The surface this antibody covers on its target, a DUF1918 domain-containing protein from Bradyrhizobium, is made of strands and neighboring loops. One part offers an isoleucine among tyrosines and charged side chains, while another is rich in acidic residues and histidines. All structures and binding effects described here come from computation, not experiment.

Target sequence: MTKYSPNEKVIVRYIDNARYPARIVRLEPRAADHHPDDGDSYLVRWDPRDPNIPETYVAHEENIQRYK

Starting antibody Fv: VH: QVQLQQSGAELVRPGVSVRISCKGSGYTFTQYDNHWVKQSHAKSLEWIGVIDPENDDTRFNQKFTGKATMTVDKSSSTAYMELARLTSEDSAIYYCARSKHSRFDYWGQGTSVTVSS VL: DIVMTQSHKFMSTSVGDRVSITCKASQDIGNFLAWYQQKPGQSPKLLIYWAKRRHTGVPDRFTGSGSGTDYTLTISSVQAEDLALYYCQQGWTAPPTFGGGTKLEIK

Modelled complex:
């Protein structure tokens, strides 16, 4: 069971910790060096699109929060 | 084992540029963001910026905009930072560090840059 | 920018003592706080993240506590090898920022 579902609206902290709205696309496969205590990663698509960043991003779940 | 190996110390004249390398090993290089941190006056730590090695996107602390540029070479698992038009204020130890989350879990050994007149 | 303040630049203690190093953030940082240890001649090393979680390989004598704006790193039985600079760092907002550091001296 995954914490986030496809198309769920979220806020994501980007690589500099700035926050952007996005939607969940899917759960990503765990990397070979995944530690058991780490959360999962999700592919997100920025929505609205920000032309200054790539269209999608693989976000760790600690960097994802739901809208209130 | 995770390791970040940086290039050696630089002694340079004011006005030139220097390029520092940071080679990652023991982990999937493209799964972590590469950060750079300045340690000046022997103790003060400042975040310089970050590059995502998957897509080359960069973000900078506004204090370093125009001073620092960042690139990666995925085939060699190496990140680079160039510091432009150096002054004595740029003399410091520069670290690379990796992050997947809100923290810097592994750091390079540091590269000392000394700008002499 | 979020200012991270470590009020004590220096602290002196003895082997076996309990010591606490404090860090105050200029705003609530949601427990996105990390502690780093920098031994003489070495780079920083992650000790604690999410305010309380020990990083892999960190001895049990290091514990983190606090919330909101006030955070503490406690060393329950100081060892000689704990001589170091200790930094806090917030990972809550852009840009990431560090405290000024606390040098722990062992008598």
């Amino acid at each position: 069971m995954t914490k986030y579902s496809p198309n769920e609206k979220v806020i994501v902290r980007y690589i500099d910790n700035a926050r952007y709205p996005a939607r969940i696309v899917r759960l990503e496969p765990r990397a070979a060096d995944h530690h058991p205590d780490d959360g999962d990663s999700y592919l997100v698509r920025w929505d609205p699109r920000d032309p200054n960043i790539p269209e999608t991003y693989v976000a760790h779940e600690e960097n994802i929060q739901r809208y209130k | 084992q995770v390791q970040l190996q940086q290039s050696g110390a630089e002694l340079v004249r004011p006005g030139v540029s220097v390029r520092i390398s940071c080679k990652g090993s023991g982990y999937t290089f493209t799964q972590y963001d590469n950060h750079w941190v300045k340690q000046s006056h022997a103790k003060s730590l400042e975040w310089i910026g970050v590059i995502d090695p998957e897509n080359d996107d960069t973000r900078f602390n506004q204090k370093f905009t125009g001073k620092a540029t960042m690139t990666v070479d995925k085939s060699s698992s190496t990140a680079y930072m160039e510091l432009a038009r150096l002054t004595s204020e740029d003399s410091a130890i520069y670290y690379c560090a990796r992050s997947k989350h809100s923290r810097f879990d592994y750091w390079g050994q540091g590269t000392s840059v000394t700008v002499s007149s | 920018d979020i200012v991270m303040t470590q009020s004590h630049k220096f602290m002196s203690t003895s082997v076996g003592d309990r010591v606490s190093i404090t860090c105050k953030a200029s705003q609530d940082i949601g427990n996105f706080l990390a502690w780093y240890q920098q031994k003489p001649g070495q780079s920083p090393k992650l000790l604690i993240y999410w305010a309380k979680r020990r990083h892999t390989g960190v001895p049990d004598r290091f514990t983190g506590s606090g919330s909101g704006t006030d955070y503490t790193l406690t060393i329950s039985s100081v060892q000689a090898e704990d001589l170091a600079l200790y930094y806090c760092q917030q990972g809550w907002t852009a840009p990431p920022t560090f405290g000024g550091g606390t040098k722990l001296e062992i008598k």

Numbering runs sequentially along each chain, not by an antibody scheme. Binder residues carry the label VH or VL, and unlabeled residues belong to the target. At the start, CDR-H2 lies against Y14, I15 and D16, CDR-H3 meets H60 and E62, and CDR-L3 hydrogen-bonds through its backbone to R13, N17 and R19.

## Round 1: VH D33Y, VH S102N, VL G91D

VH D33 rests against I15, VH S102 hydrogen-bonds to E62, and VL G91 bonds through its backbone to R13 and N17. The predicted effect of mutating all three is positive, and this design becomes the current lead.

VH Y33 keeps the I15 contact and adds a hydrogen bond to Y57, VH N102 switches to N63, and VL D91 adds a side-chain bond to N17. Elsewhere, VH K100 gains a salt bridge to target D33, while VL W50 loses its bond to E62. A wider polar network may explain the gain, but no single mutation can be credited.

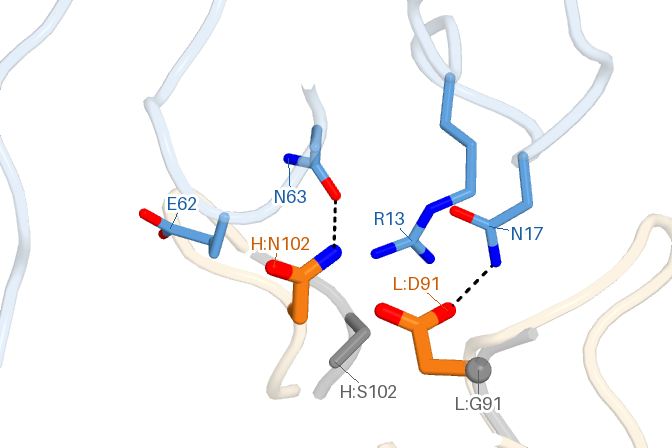
VH S102N and VL G91D, with old side chains gray and new ones orange, beside target R13, N17, E62 and N63 in blue. These views use one predicted model apiece and draw its polar contacts as dashes; the description keeps to bonds found in a majority of the models.

## Round 2: VH N102H

VH N102, in CDR-H3, hydrogen-bonds to N63. Histidine here has a strongly negative predicted effect. It still bonds to N63 and also touches E62, while VH D57 loses contact with P54. These small changes do not explain so large a drop.

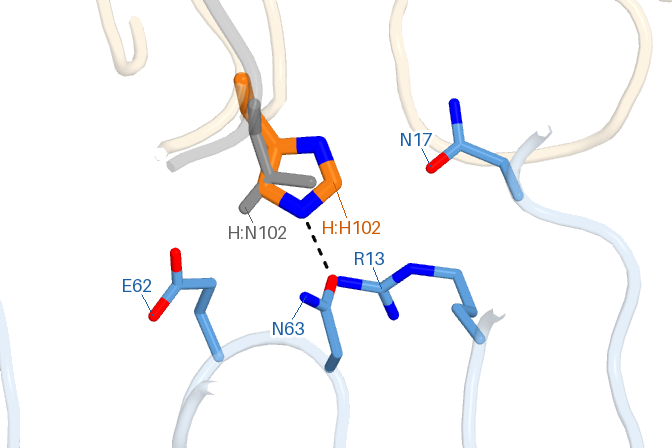
VH N102H with target R13, N17, E62 and N63.

## Round 3: VH R59E, VL F32L, VL T56V

VH R59 in CDR-H2 lies along Y14, I15 and D16, forming a salt bridge with D16 and a hydrogen bond to the N52 backbone. VL F32 contacts R13 and E62, and VL T56 grazes target H35.

The predicted effect is strongly negative, and the antibody can no longer be placed reliably on the target. Repulsion between the new glutamate and D16 is a plausible cause, although the VL mutations may contribute.

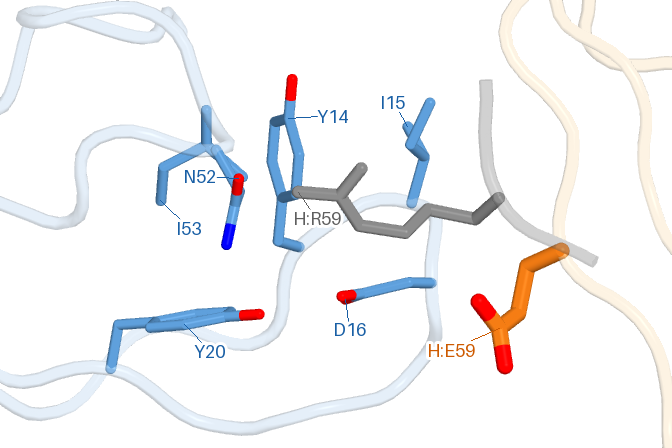
VH R59E with target Y14, I15, D16 and N52.

## Round 4: VL F32Y, VL D91S

VL F32 in CDR-L1 sits against R13 and E62, while VL D91 in CDR-L3 bonds to R13 and N17. Together the mutations are predicted to be neutral, and neither is kept.

VL Y32 hydrogen-bonds to R13 and the E62 backbone, but VL S91 retains only the backbone bond to N17. Gains and losses may cancel.

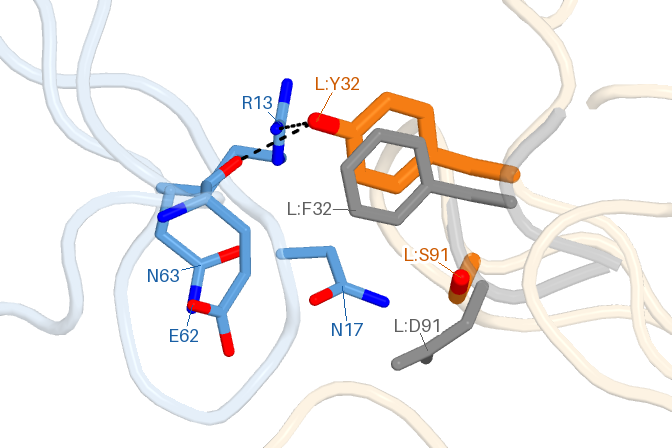
VL F32Y and VL D91S with target R13, N17 and E62.

## Round 5: VL P96T

VL P96, in CDR-L3, only brushes D16 and N17. Threonine gives a positive predicted effect and joins the current lead.

It has no lasting contact with the target, and VH K100 loses a backbone bond to H60, so the contacts do not account for the gain. Removing proline's ring constraint may let the loop settle more favorably.

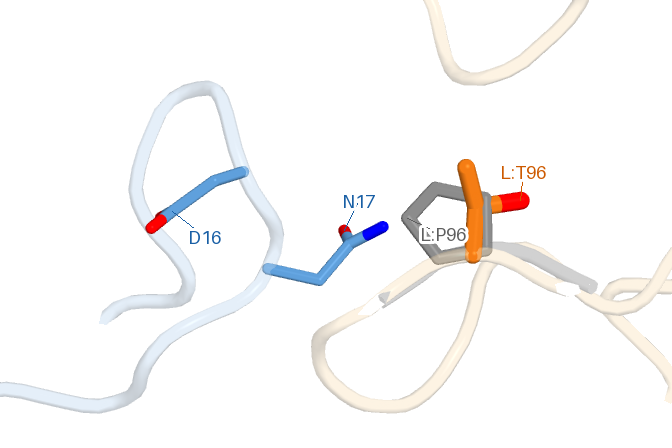
VL P96T with target D16 and N17.

## Round 6: VH N102Q, VL R53T, VL T93S

In the current lead, VH N102 bonds to N17 and N63, VL R53 in CDR-L2 forms a salt bridge with D37, and VL T93 lightly touches N17 and R19. The predicted effect of this set is negative.

VH Q102 keeps the N17 bond but merely touches N63, and VL T53 cannot form the salt bridge. These losses probably outweigh a new hydrogen bond from VL S93 to R19.

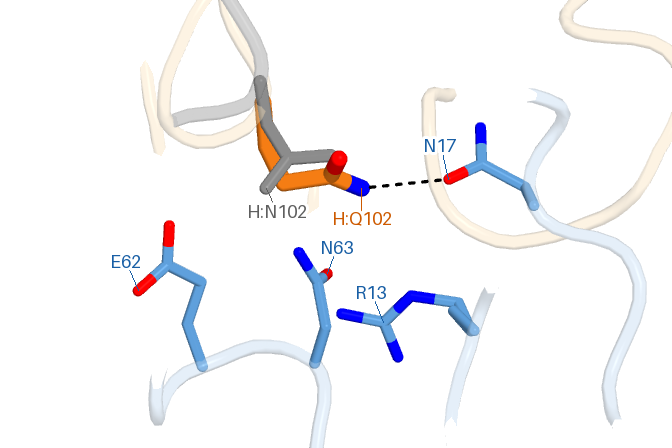
VH N102Q with target N17, E62 and N63.

## Round 7: VH R59N

VH R59 spans Y14, I15 and D16 and reaches the N52 backbone. With asparagine, the predicted effect is strongly negative, and no dependable binding arrangement emerges.

Unlike round 3, this mutation stands alone and adds no negative charge. Both results suggest that the site depends on arginine's reach, its positive charge, or both.

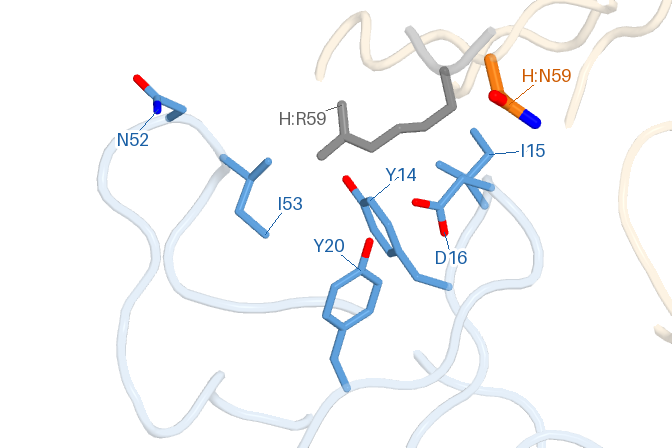
VH R59N with target Y14, I15, D16 and N52.

## Round 8: VL W92N

VL W92 leans against R13 and bonds through its backbone to R19. The predicted effect is neutral, so tryptophan stays.

VL N92 preserves the backbone bond and adds side-chain bonds to R13 and R19, while VL D91 loses its backbone bond to R13. Polar contacts with these arginines seem able to stand in for aromatic packing.

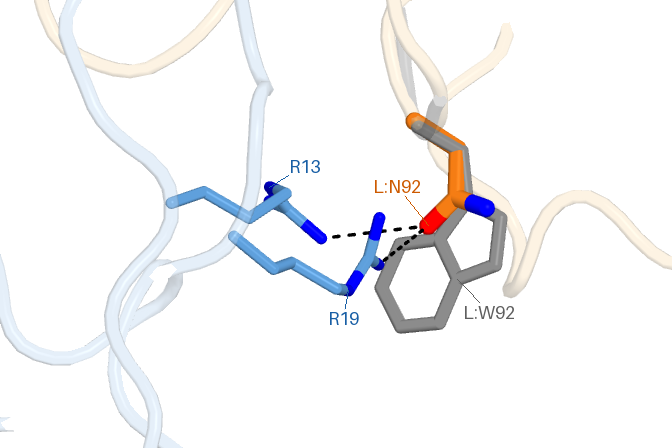
VL W92N with target R13 and R19.

## Round 9: VH V50W

VH V50, in CDR-H2, nestles against I15 and D16. Tryptophan has a strongly negative predicted effect and leaves the antibody's placement uncertain. The large indole probably cannot fit where valine already meets the target.

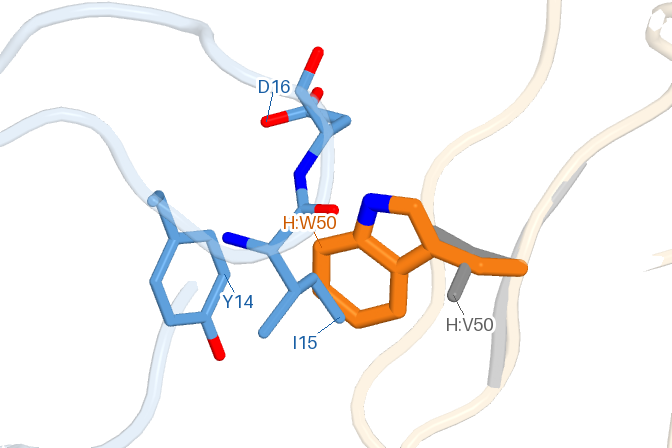
VH V50W, overlaid on the earlier design's pose, with target Y14, I15 and D16.

## Round 10: VH N102Y, VL F32G, VL T93S

VH N102 bonds to N17 and N63, VL F32 contacts R13 and E62, and VL T93 skims N17 and R19. For this combination the predicted effect is strongly negative.

VH Y102 makes neither bond, VL G32 has no stable target contact, and VH H101 loses its bond to E62. The causes cannot be separated, but histidine, glutamine and tyrosine at VH 102 all appear in poorer designs, suggesting that side chains larger than asparagine fit badly.

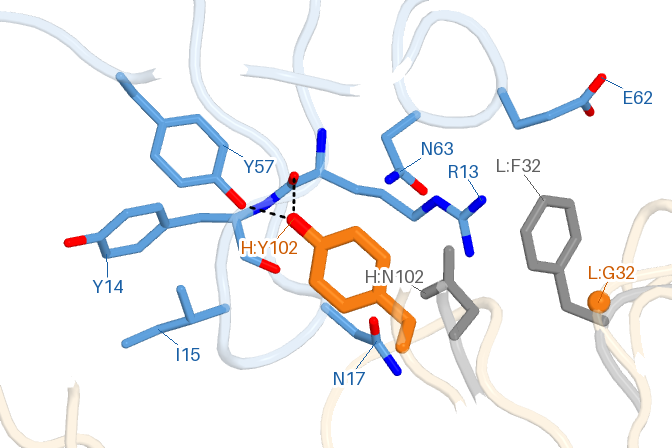
VH N102Y and VL F32G with target R13, N17, E62 and N63.

## Round 11: VH K100Y

VH K100, in CDR-H3, forms a salt bridge with target D33. The predicted effect of tyrosine is negative.

VH Y100 bonds to H34 and rests against H60, but the salt bridge is gone, as are the VL Y49 bond and VL W50 contact with D37. A positive charge seems to suit this acidic loop better than an aromatic ring.

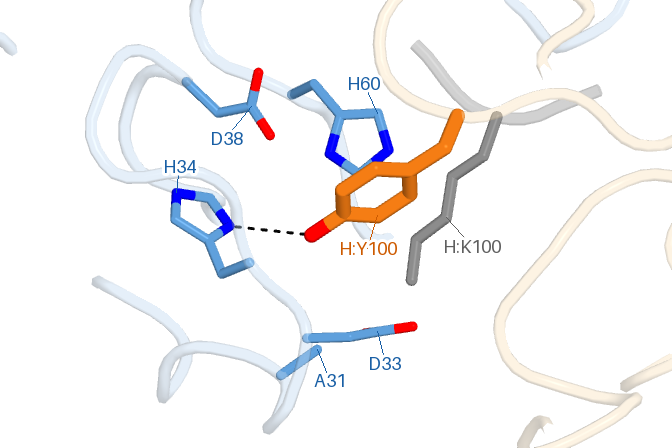
VH K100Y with target D33, H34 and H60.

## Round 12: VH Y32R, VH H35E

Both residues lie in CDR-H1, where VH Y32 just reaches target D33 and VH H35 grazes I15. Their replacement has a strongly negative predicted effect.

VH R32 forms a salt bridge with target D33, but VH K100 loses its own. VH E35 finds no consistent partner, and VH W47 and VH V50 lose contact with D16. The new bridge may simply replace the old one, while the added acid may disturb the fit around D16.

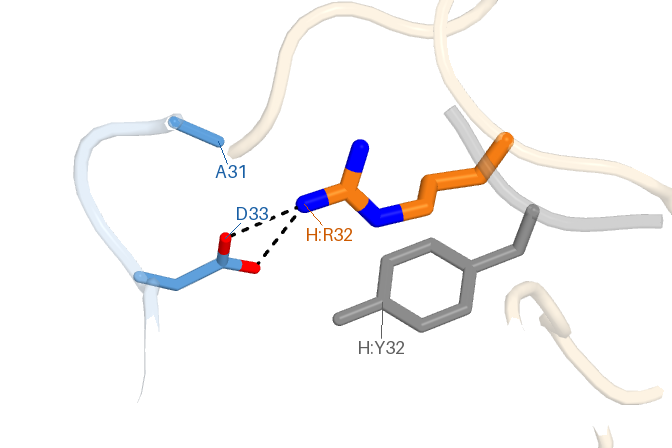
VH Y32R with target A31 and D33.

## Round 13: VH Y32L, VH D52S

VH Y32 makes marginal contact with target D33, as VH D52 in CDR-H2 does with I15. Here the predicted effect is negative.

VH L32 has no persistent target contact, VH S52 still brushes I15, and VL W50 loses contact with D37. The contacts explain little; the original residues may help shape their loops.

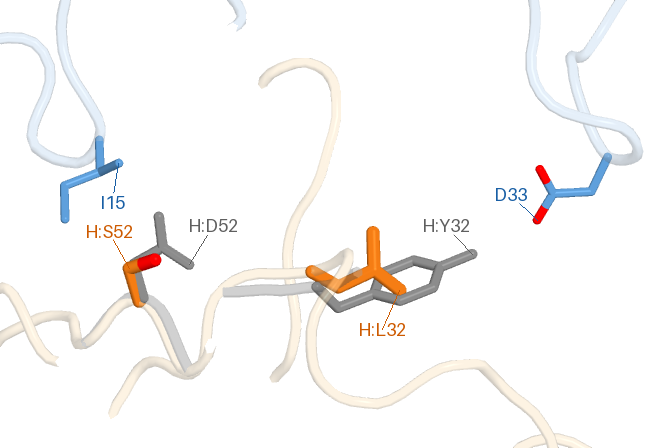
VH D52S and VH Y32L with target I15 and D33.

## Round 14: VH R103D, VL A94Q

VH R103 in CDR-H3 forms a salt bridge with D38, and VL A94 in CDR-L3 sits against A18. The predicted effect is strongly negative, with no trustworthy model of the complex. Aspartate would probably be repelled by D38, and glutamine may crowd A18. Either could be responsible.

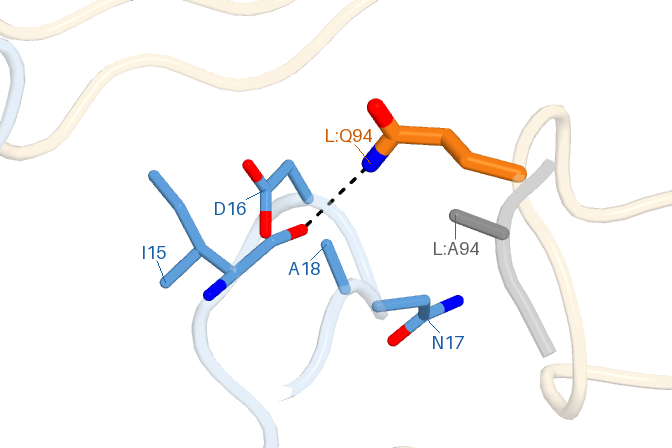
VL A94Q with target I15, D16, N17 and A18.

## Round 15: VH Y33H, VH H101N

VH Y33 in CDR-H1 touches I15 and bonds to Y57. VH H101 in CDR-H3 lies among D38, H60 and E62, hydrogen-bonding to the acids. This pair has a positive predicted effect and enters the current lead.

VH H33 keeps the I15 contact but gives up Y57. VH N101 retains the histidine's contacts and adds a bond to N63. The compact amide may suit this polar site better, though neither mutation is tested alone.

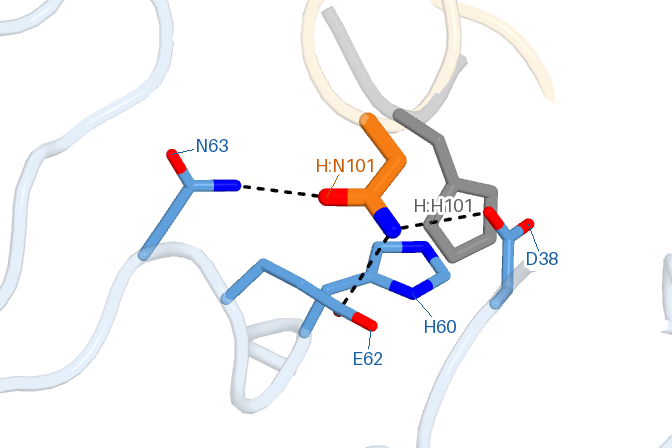
VH H101N with target D38, H60, E62 and N63.

## What this target asks of a binder

The best design overall comes from round 15. It carries VH D33H, VH H101N, VH S102N, VL G91D and VL P96T. Their combined predicted effect relative to the start is strongly positive, and the interface is modelled with confidence.

Final antibody Fv: VH: QVQLQQSGAELVRPGVSVRISCKGSGYTFTQYHNHWVKQSHAKSLEWIGVIDPENDDTRFNQKFTGKATMTVDKSSSTAYMELARLTSEDSAIYYCARSKNNRFDYWGQGTSVTVSS VL: DIVMTQSHKFMSTSVGDRVSITCKASQDIGNFLAWYQQKPGQSPKLLIYWAKRRHTGVPDRFTGSGSGTDYTLTISSVQAEDLALYYCQQDWTAPTTFGGGTKLEIK

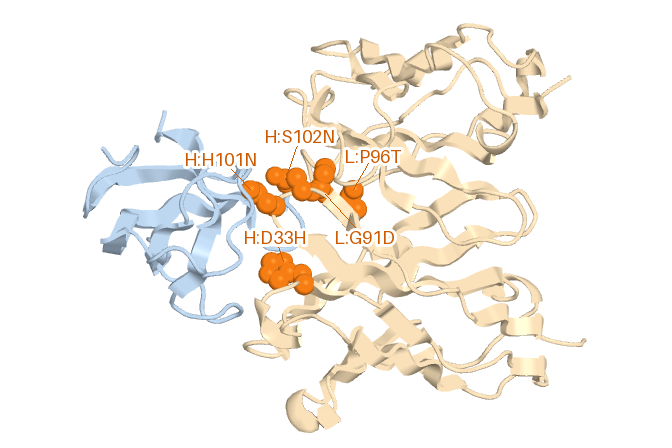
The final complex, with the target pale blue, the binder pale orange and side chains that differ from the start as orange spheres.

Around Y14, I15 and D16, the predictions favor a long, positive arginine at VH 59 and a compact valine at VH 50. VH 33 contacts I15 throughout, and its bond to Y57 appears dispensable. Near E62 and N63, they favor short amides at VH 101 and VH 102.

Facing the acidic loop that holds target D33, D37 and D38, they favor lysine at VH 100 and, on evidence from combined mutations, arginines at VH 103 and VL 53. Beside R13, an aromatic ring appears preferred at VL 32, while VL 92 accepts tryptophan or asparagine. Aspartate at VL 91 bonds to N17, and threonine is favored over proline at VL 96.

The predictions argue against bulk at VH 50 or VH 102, shortening VH 59, and placing acids near D16 or D38. They also discourage judging a mutation by its new bonds alone, since several designs gain one and are still predicted to bind less well.